# Side-chain changes in a minibinder against a putative PIN family toxin

The target was a putative PIN family toxin of a toxin-antitoxin system from Cytophagales.

Target sequence: MKVVLDTNIVFSAILNSNGLIGELLFNSEEQFEFYSSEYIIDELTKYKSKLRSLTKMSEEKIDVSIYQVLKNIDLISMVAISEIHWKRAYELAFDVDEDDTPFVATAIGLEASIWTGDKKLINGLRTKGFRDIYTTAELYELRA

Starting minibinder sequence: MRFYTVKVRFRDNDGELIERIFPIFVPDDATDEEVVEVAKAKAKRVLLEDFGVPDAEKYVREITITPLFQ

In silico complex, binder last:
């Protein structure tokens, strides 16, 4: 099953690899294929300072943690997703959170599900007919 | 709707050269001037909200706007 992660799921895994998010990300290779948009790299640069503050980790240790998380995630170039899929993603996300458009476009282009903790995004997309969008708990149940 | 990537290179308040890359979304009938204004508006928001840079015109060194599709 193909699953696209948003920025906050990736950020949570970097902060704490021992929680349910880490369990799914590191121990579900046979059940899930994890993807994200290459846009996540830009989003992670704004969180890097916050990671140093929250964890007192060195920049080198933060970079190692990011690498360990991202090696389990295939990053998809924004241009690899077709224009018609981008248009559909924008229609779904623009009035919920247009900054999520790259992740929604990646999911549409890969015929994948979305993994997010953002209930506003889940409800907004489900109301518009995109139903393959799951919380961490729901994704854990799908693994079983 | 038309899609562009915007790359902004700027110096922050400490003099560090920083680069941000983000998408923008414009109406199909947008002029080139309107695309530039959307890009500048989002760059200003990104610089202020993410880096605390209130005067983007003073600190931005380069803006590159590239269509996502031909």
């Amino acid at each position: 099953m193909k699953v696209v992660l948003d920025t906050n799921i990736v950020f949570s895994a970097i902060l704490n690899s021992n929680g349910l998010i880490g369990e799914l990300l590191f121990n579900s290779e046979e059940q899930f294929e994890f993807y994200s948009s290459e846009y996540i790299i830009d989003e992670l640069t704004k969180y890097k300072s916050k990671l140093r503050s929250l964890t007192k980790m060195s920049e080198e240790k933060i970079d190692v943690s990011i690498y360990q998380v991202l090696k389990n995630i295939d990053l998809i170039s924004m241009v690899a997703i077709s224009e018609i899929h981008w248009k559909r993603a924008y229609e779904l996300a623009f009035d919920v959170d247009e900054d999520d458009t790259p992740f929604v476009a990646t999911a549409i282009g890969l015929e994948a599900s979305i993994w997010t903790g953002d209930k506003k995004l889940i409800n907004g997309l489900r109301t518009k007919g995109f139903r393959d969008i799951y919380t961490t708990a729901e994704l854990y149940e799908l693994r079983a | 709707m038309r899609f562009y990537t915007v790359k902004v290179r700027f110096r922050d308040n400490d003099g560090e050269l920083i680069e941000r890359i983000f998408p923008i979304f414009v109406p199909d009938d947008a002029t080139d001037e309107e695309v530039v204004e959307v890009a500048k508006a989002k760059a200003k928001r990104v610089l202020l909200e993410d880096f605390g840079v209130p005067d983007a015109e003073k600190y931005v060194r380069e803006i590159t706007i590239t269509p996502l599709f031909q």

All structures and effects on binding described here were computed, and none was measured.

## Step 1: L68V

The first change shortened L68, a binder loop residue that rested against the target's M78, V79 and W86, to valine. Predicted affinity was much lower, and the starting design remained the parent. The calculation could not place the variant reliably on the target. Valine is hydrophobic too, but it branches close to the backbone and probably could not reach across this nonpolar patch as leucine did.

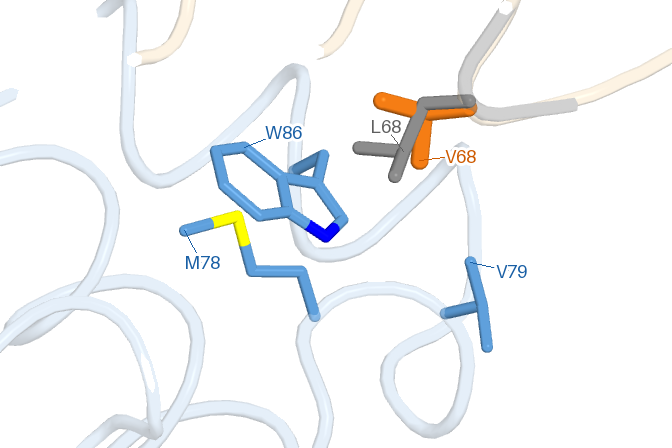
L68V beside target residues M78, V79 and W86, with the old side chain in gray, the new one in orange and the target's residues in blue. The close-ups each come from a single predicted structure, whose polar contacts are dashed; some don't hold up in repeat predictions, and the text doesn't count them.

## Step 2: I21V

On the binder's second strand, I21 made a backbone hydrogen bond to the target's D42. Replacing it with valine left computed binding about level, and the change was not kept. V21 only grazed target residues Y39, D42 and M78, and the hydrogen bond was no longer seen. Neither that bond nor isoleucine's extra carbon seemed to contribute much in this parent.

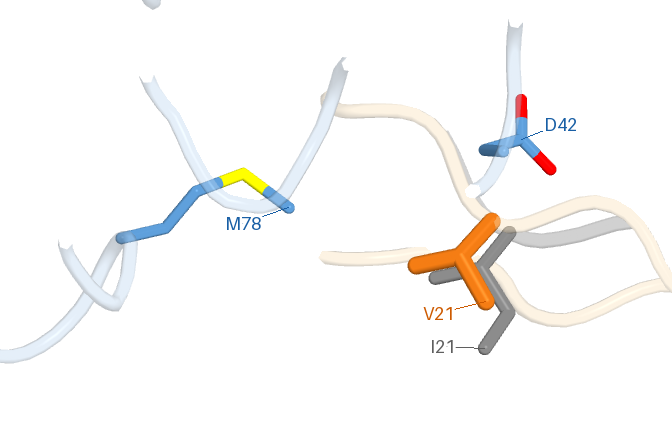
I21V with the target's D42 and M78.

## Step 3: R20Q and F69K

Glutamine replaced the binder's R20, a second-strand residue that lay against target D42 and formed a salt bridge with it. Lysine replaced the binder's F69, a loop residue in contact with target I81, S82, E83 and W86. The pair was disfavored by the calculation and dropped. No dependable binding geometry emerged. Removing a charge pair and putting a charged chain in place of a ring could each have been costly, and the two effects could not be separated.

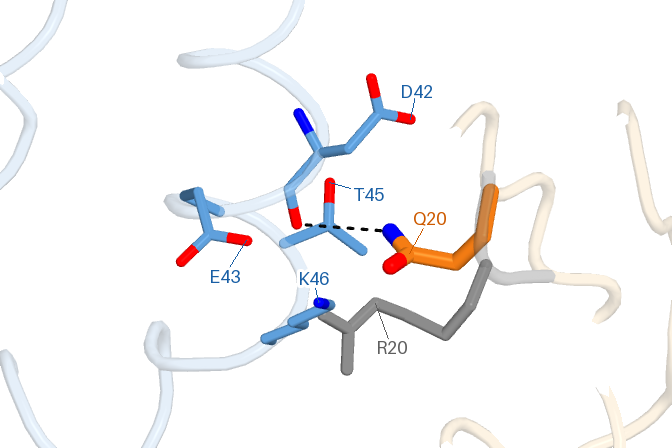
R20Q with the target's D42, E43, T45 and K46.

## Step 4: E19H and F69Y

The binder's E19, on the second strand and only just in reach of target D42, became histidine. Its F69, lying along target I81, S82, E83 and W86, became tyrosine. The result was a large predicted loss, so the parent stayed. The modelled complex was too uncertain to give new contacts. Tyrosine's hydroxyl may have been hard to accommodate where the ring sat, although the histidine could also have been responsible.

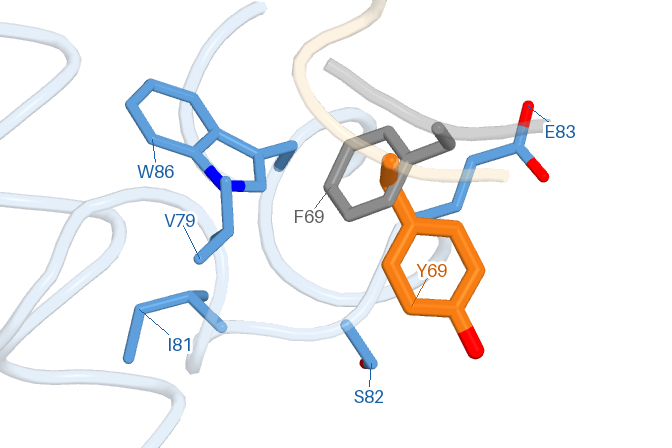
F69Y near target residues V79, I81, S82, E83 and W86.

## Step 5: F25N

Asparagine took the place of F25, whose ring extended from the binder's second strand to the target's W86, Y90, E98 and T101. Computed binding went down sharply, and phenylalanine was retained. The variant had no well-defined position on the target. A small polar amide was probably a poor substitute for a broad ring beside two aromatic side chains, and asparagine is also less suited to a strand.

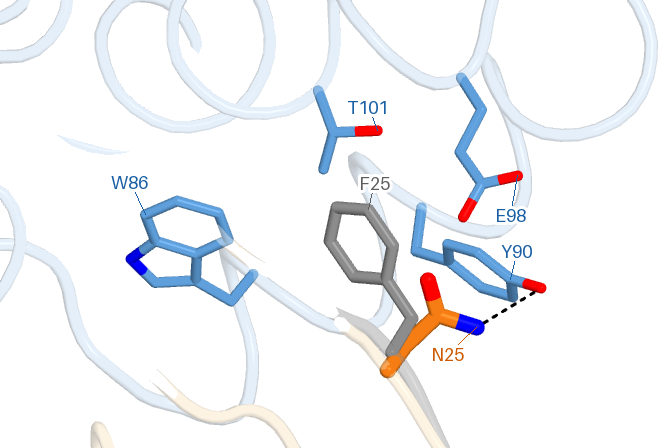
F25N among the target's W86, Y90, E98 and T101.

## Step 6: L68Y

This step enlarged the binder's L68, the loop residue touching target M78, V79 and W86, to tyrosine. The calculation strongly disfavored the change, which was discarded. It yielded no trustworthy arrangement of the two chains. Since both a smaller and a larger residue had fared badly, the patch appeared to select for leucine's size and shape.

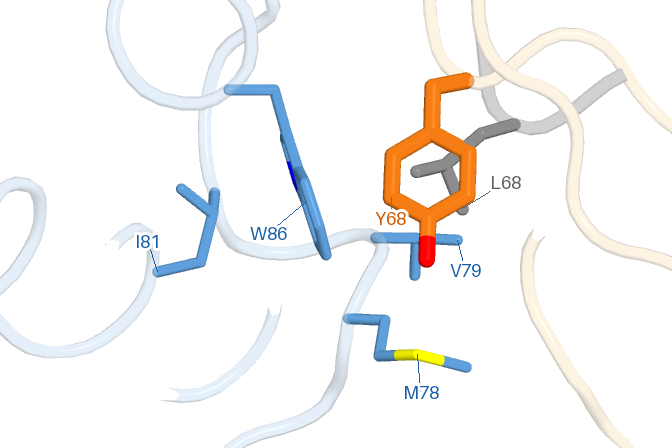
L68Y with target residues M78, V79, I81 and W86.

## Step 7: F69M

The binder's F69 was changed alone to methionine, removing the ring that met target I81, S82, E83 and W86. Predicted affinity fell far below that of the parent, which was kept. How the variant would sit on the target was unresolved. Methionine preserves nonpolar character but is flexible and has no flat face, suggesting that the shape of the phenyl ring mattered in this loop.

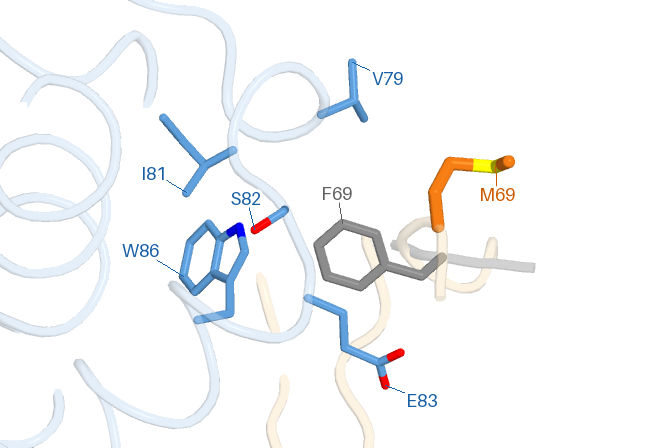
F69M alongside the target's V79, I81, S82, E83 and W86.

## Step 8: F3L

On the binder's first strand, F3 touched the target's W86, K87 and Y90. Leucine in its place was predicted to diminish binding and was not adopted. L3 retained only the contact with W86. Elsewhere, binder M1 came against target K87, and binder R45 formed a salt bridge with target D99. With contacts both lost and gained, the model offered no clear cause, though leucine's particular shape may have fitted poorly.

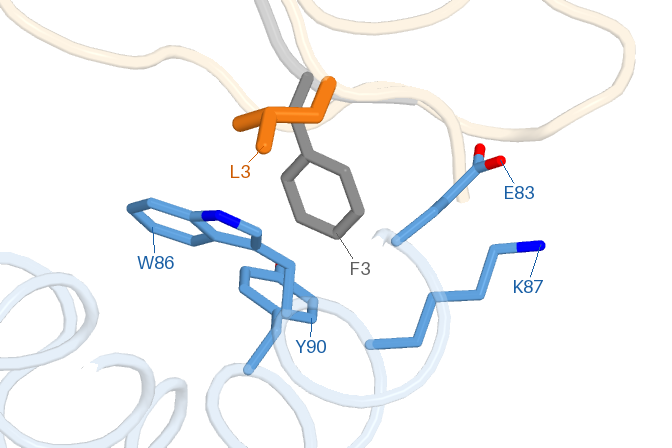
F3L with the target's E83, W86, K87 and Y90.

## Step 9: K42M

K42, on the binder's first helix, formed a salt bridge with the target's D99. Changing it to methionine brought a predicted loss, and lysine stayed. The variant could not be positioned with any certainty. Methionine resembles the nonpolar stem of lysine but has no charge, so the missing attraction to the aspartate was the likely cause.

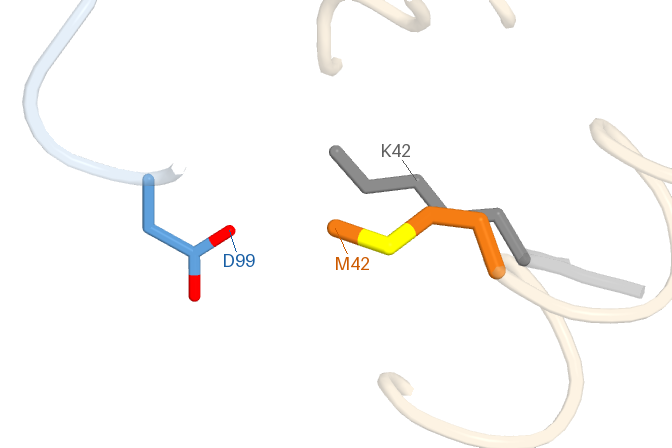
K42M and target residue D99.

## Step 10: T5W

Tryptophan replaced T5, a residue of the binder's first strand that lay against target M78. Computed binding went down, and the change was set aside. W5 still touched M78 but found no additional partner. The contacts alone did not explain the loss; the bulky indole may have been awkward in a space that suited threonine.

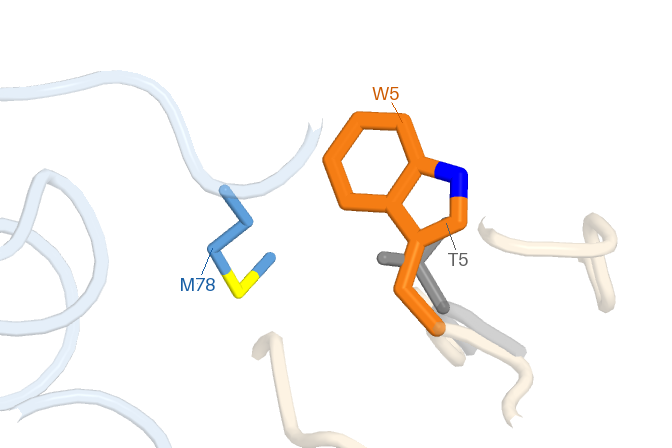
T5W next to the target's M78.

## Step 11: F22L and F25L

Two phenylalanines on the binder's second strand became leucines: F22, which only brushed target Y39, and F25, which met target W86, Y90, E98 and T101. Together they were predicted to diminish binding greatly, and neither was kept. The model gave no reliable view of the interface. As with F25N, the result was consistent with a need for an aromatic ring at position 25, but the change at position 22 might also have disturbed the binder's own fold.

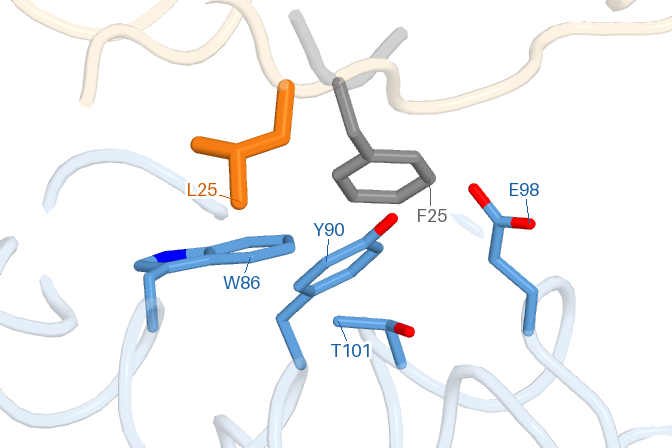
F25L with target residues W86, Y90, E98 and T101.

## Step 12: R20Y

Tyrosine was substituted for the binder's R20, the second-strand residue that leaned on target D42 and paired with its charge. Predicted affinity was higher, and this variant became the parent. Y20 made hydrogen bonds to the target's Y39 and E43 while lying against D42 and K46. A rigid ring tipped with a hydroxyl can offer both packing and polar contacts, which apparently outweighed the lost salt bridge.

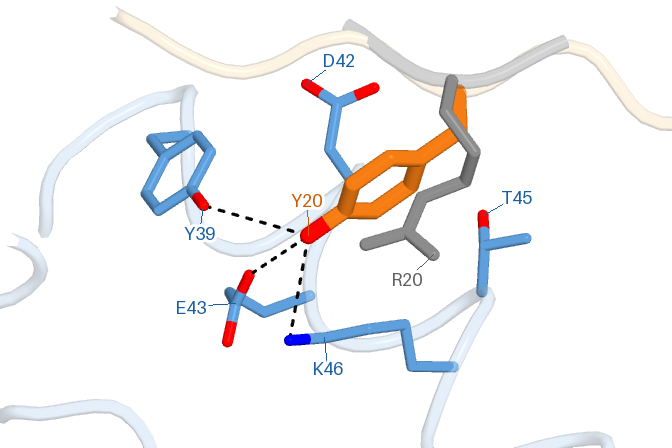
R20Y among the target's Y39, D42, E43, T45 and K46.

## Step 13: F25Y

In the new parent, the binder's F25 contacted target Y90, E98 and T101. Changing it to tyrosine made no appreciable difference to predicted affinity, so the parent was unchanged. Y25 held those contacts and also reached target W86, while binder Y20 lost its hydrogen bond to target Y39. These shifts may have offset each other. The site seemed to tolerate a hydroxyl when the ring was preserved.

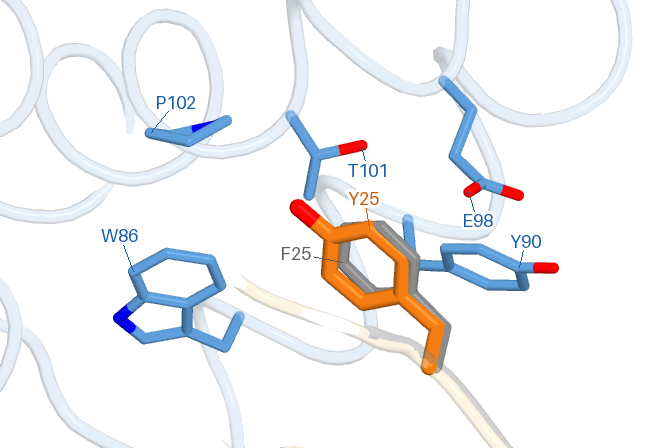
F25Y with the target's W86, Y90, E98, T101 and P102.

## Step 14: I21F and L68N

The binder's I21, now in only marginal contact with target Y39 and D42, became phenylalanine. Its L68, resting on target V79 and W86, became asparagine. Computed binding dropped steeply, and both changes were discarded. No credible placement of the binder was found. A polar amide facing a nonpolar patch was a plausible cause, given the earlier sensitivity of position 68, but the ring at position 21 could have contributed.

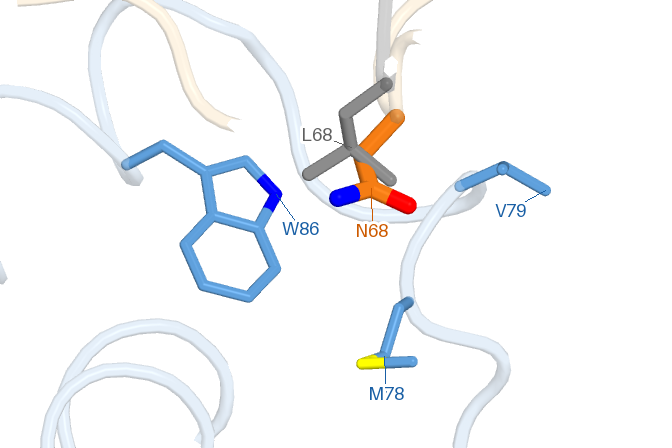
L68N beside target residues M78, V79 and W86.

## Step 15: I21M

Methionine was introduced alone at the binder's I21, the second-strand residue that skimmed target Y39 and D42. The calculation favored the change, and it joined R20Y in the parent. M21 lay against the target's D42 and M78 and made a backbone hydrogen bond to D42. Its longer, unbranched side chain probably settled against M78 more fully than isoleucine or valine could.

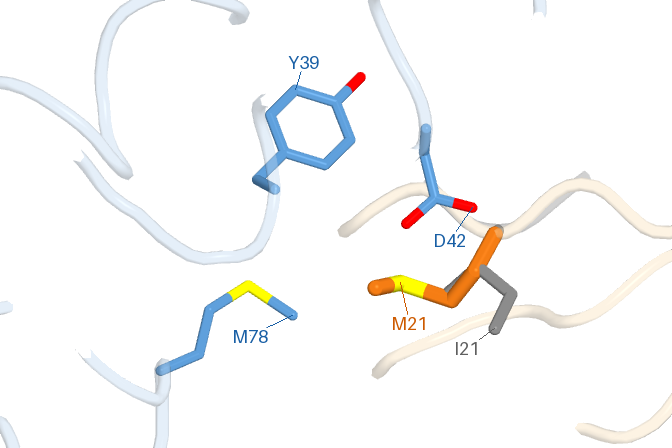
I21M with the target's Y39, D42 and M78.

## Step 16: F3V and F25Y

Valine replaced the binder's F3, which touched target W86, K87 and Y90 from the first strand. Tyrosine replaced its F25, which touched target Y90, E98 and T101 from the second. The pair gave a predicted gain, and both were carried forward. V3 contacted only W86, Y25 added W86 to the partners of the old ring, and binder M1 gained a contact with target K87.

Neither change could be credited alone: F25Y had been neutral in an earlier parent, and F3V was never tried separately. Valine suits a strand well and may have left room for tyrosine near W86. Yet the disfavored L3 had also touched only W86, so contacts did not explain the difference.

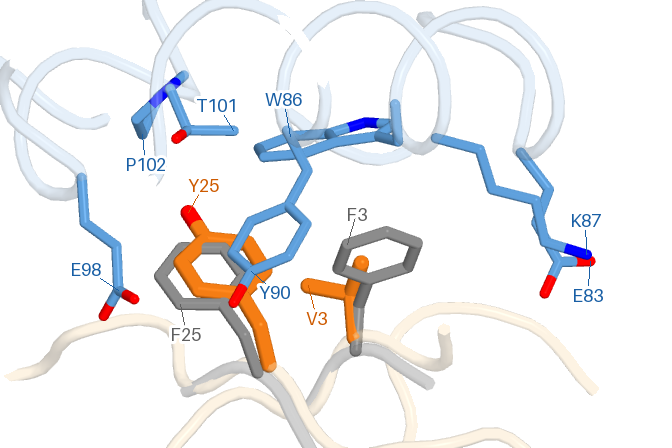
F3V and F25Y with target residues E83, W86, K87, Y90, E98, T101 and P102.

## The design with F3V, R20Y, I21M and F25Y

The best design came from step 16. Its predicted affinity was much higher than that of the starting minibinder, and its interface was modelled with confidence.

Final sequence: MRVYTVKVRFRDNDGELIEYMFPIYVPDDATDEEVVEVAKAKAKRVLLEDFGVPDAEKYVREITITPLFQ

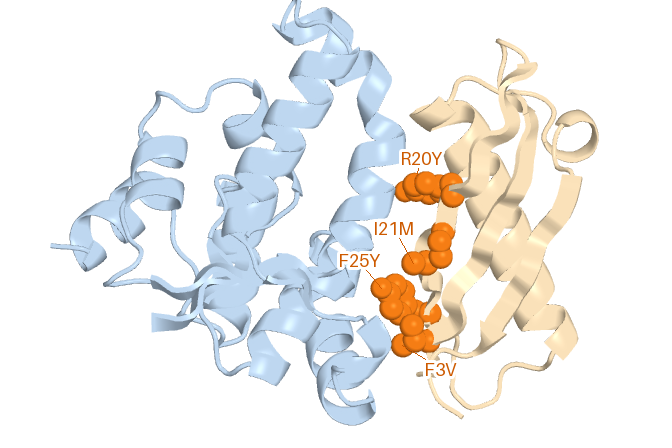
The whole final complex, with the target in pale blue, the binder in pale orange and the side chains changed by F3V, R20Y, I21M and F25Y as orange spheres.

## What the target wants from a binder

The predictions favored closely fitted, largely nonpolar side chains around the target's W86: leucine at binder position 68, phenylalanine at 69, and phenylalanine or tyrosine at 25. Valine at position 3 was favored in company with Y25.

Near the target's Y39, D42, E43 and K46, they favored tyrosine at binder position 20, able both to pack and to form hydrogen bonds, and a flexible methionine at 21 that reached target M78. A positive charge at binder position 42 was preferred opposite target D99. The salt bridge from binder D50 to target K46 and the contact of binder P23 with target Y39 were present in both the starting and final designs, but were never tested.

The calculations argued against valine or tyrosine at binder position 68, methionine at 69 or 42, loss of the ring at 25, leucine at 3 and tryptophan at 5. Keeping a residue hydrophobic was not enough to preserve predicted binding, and positions 68 and 69 in particular appeared to require the matching shape.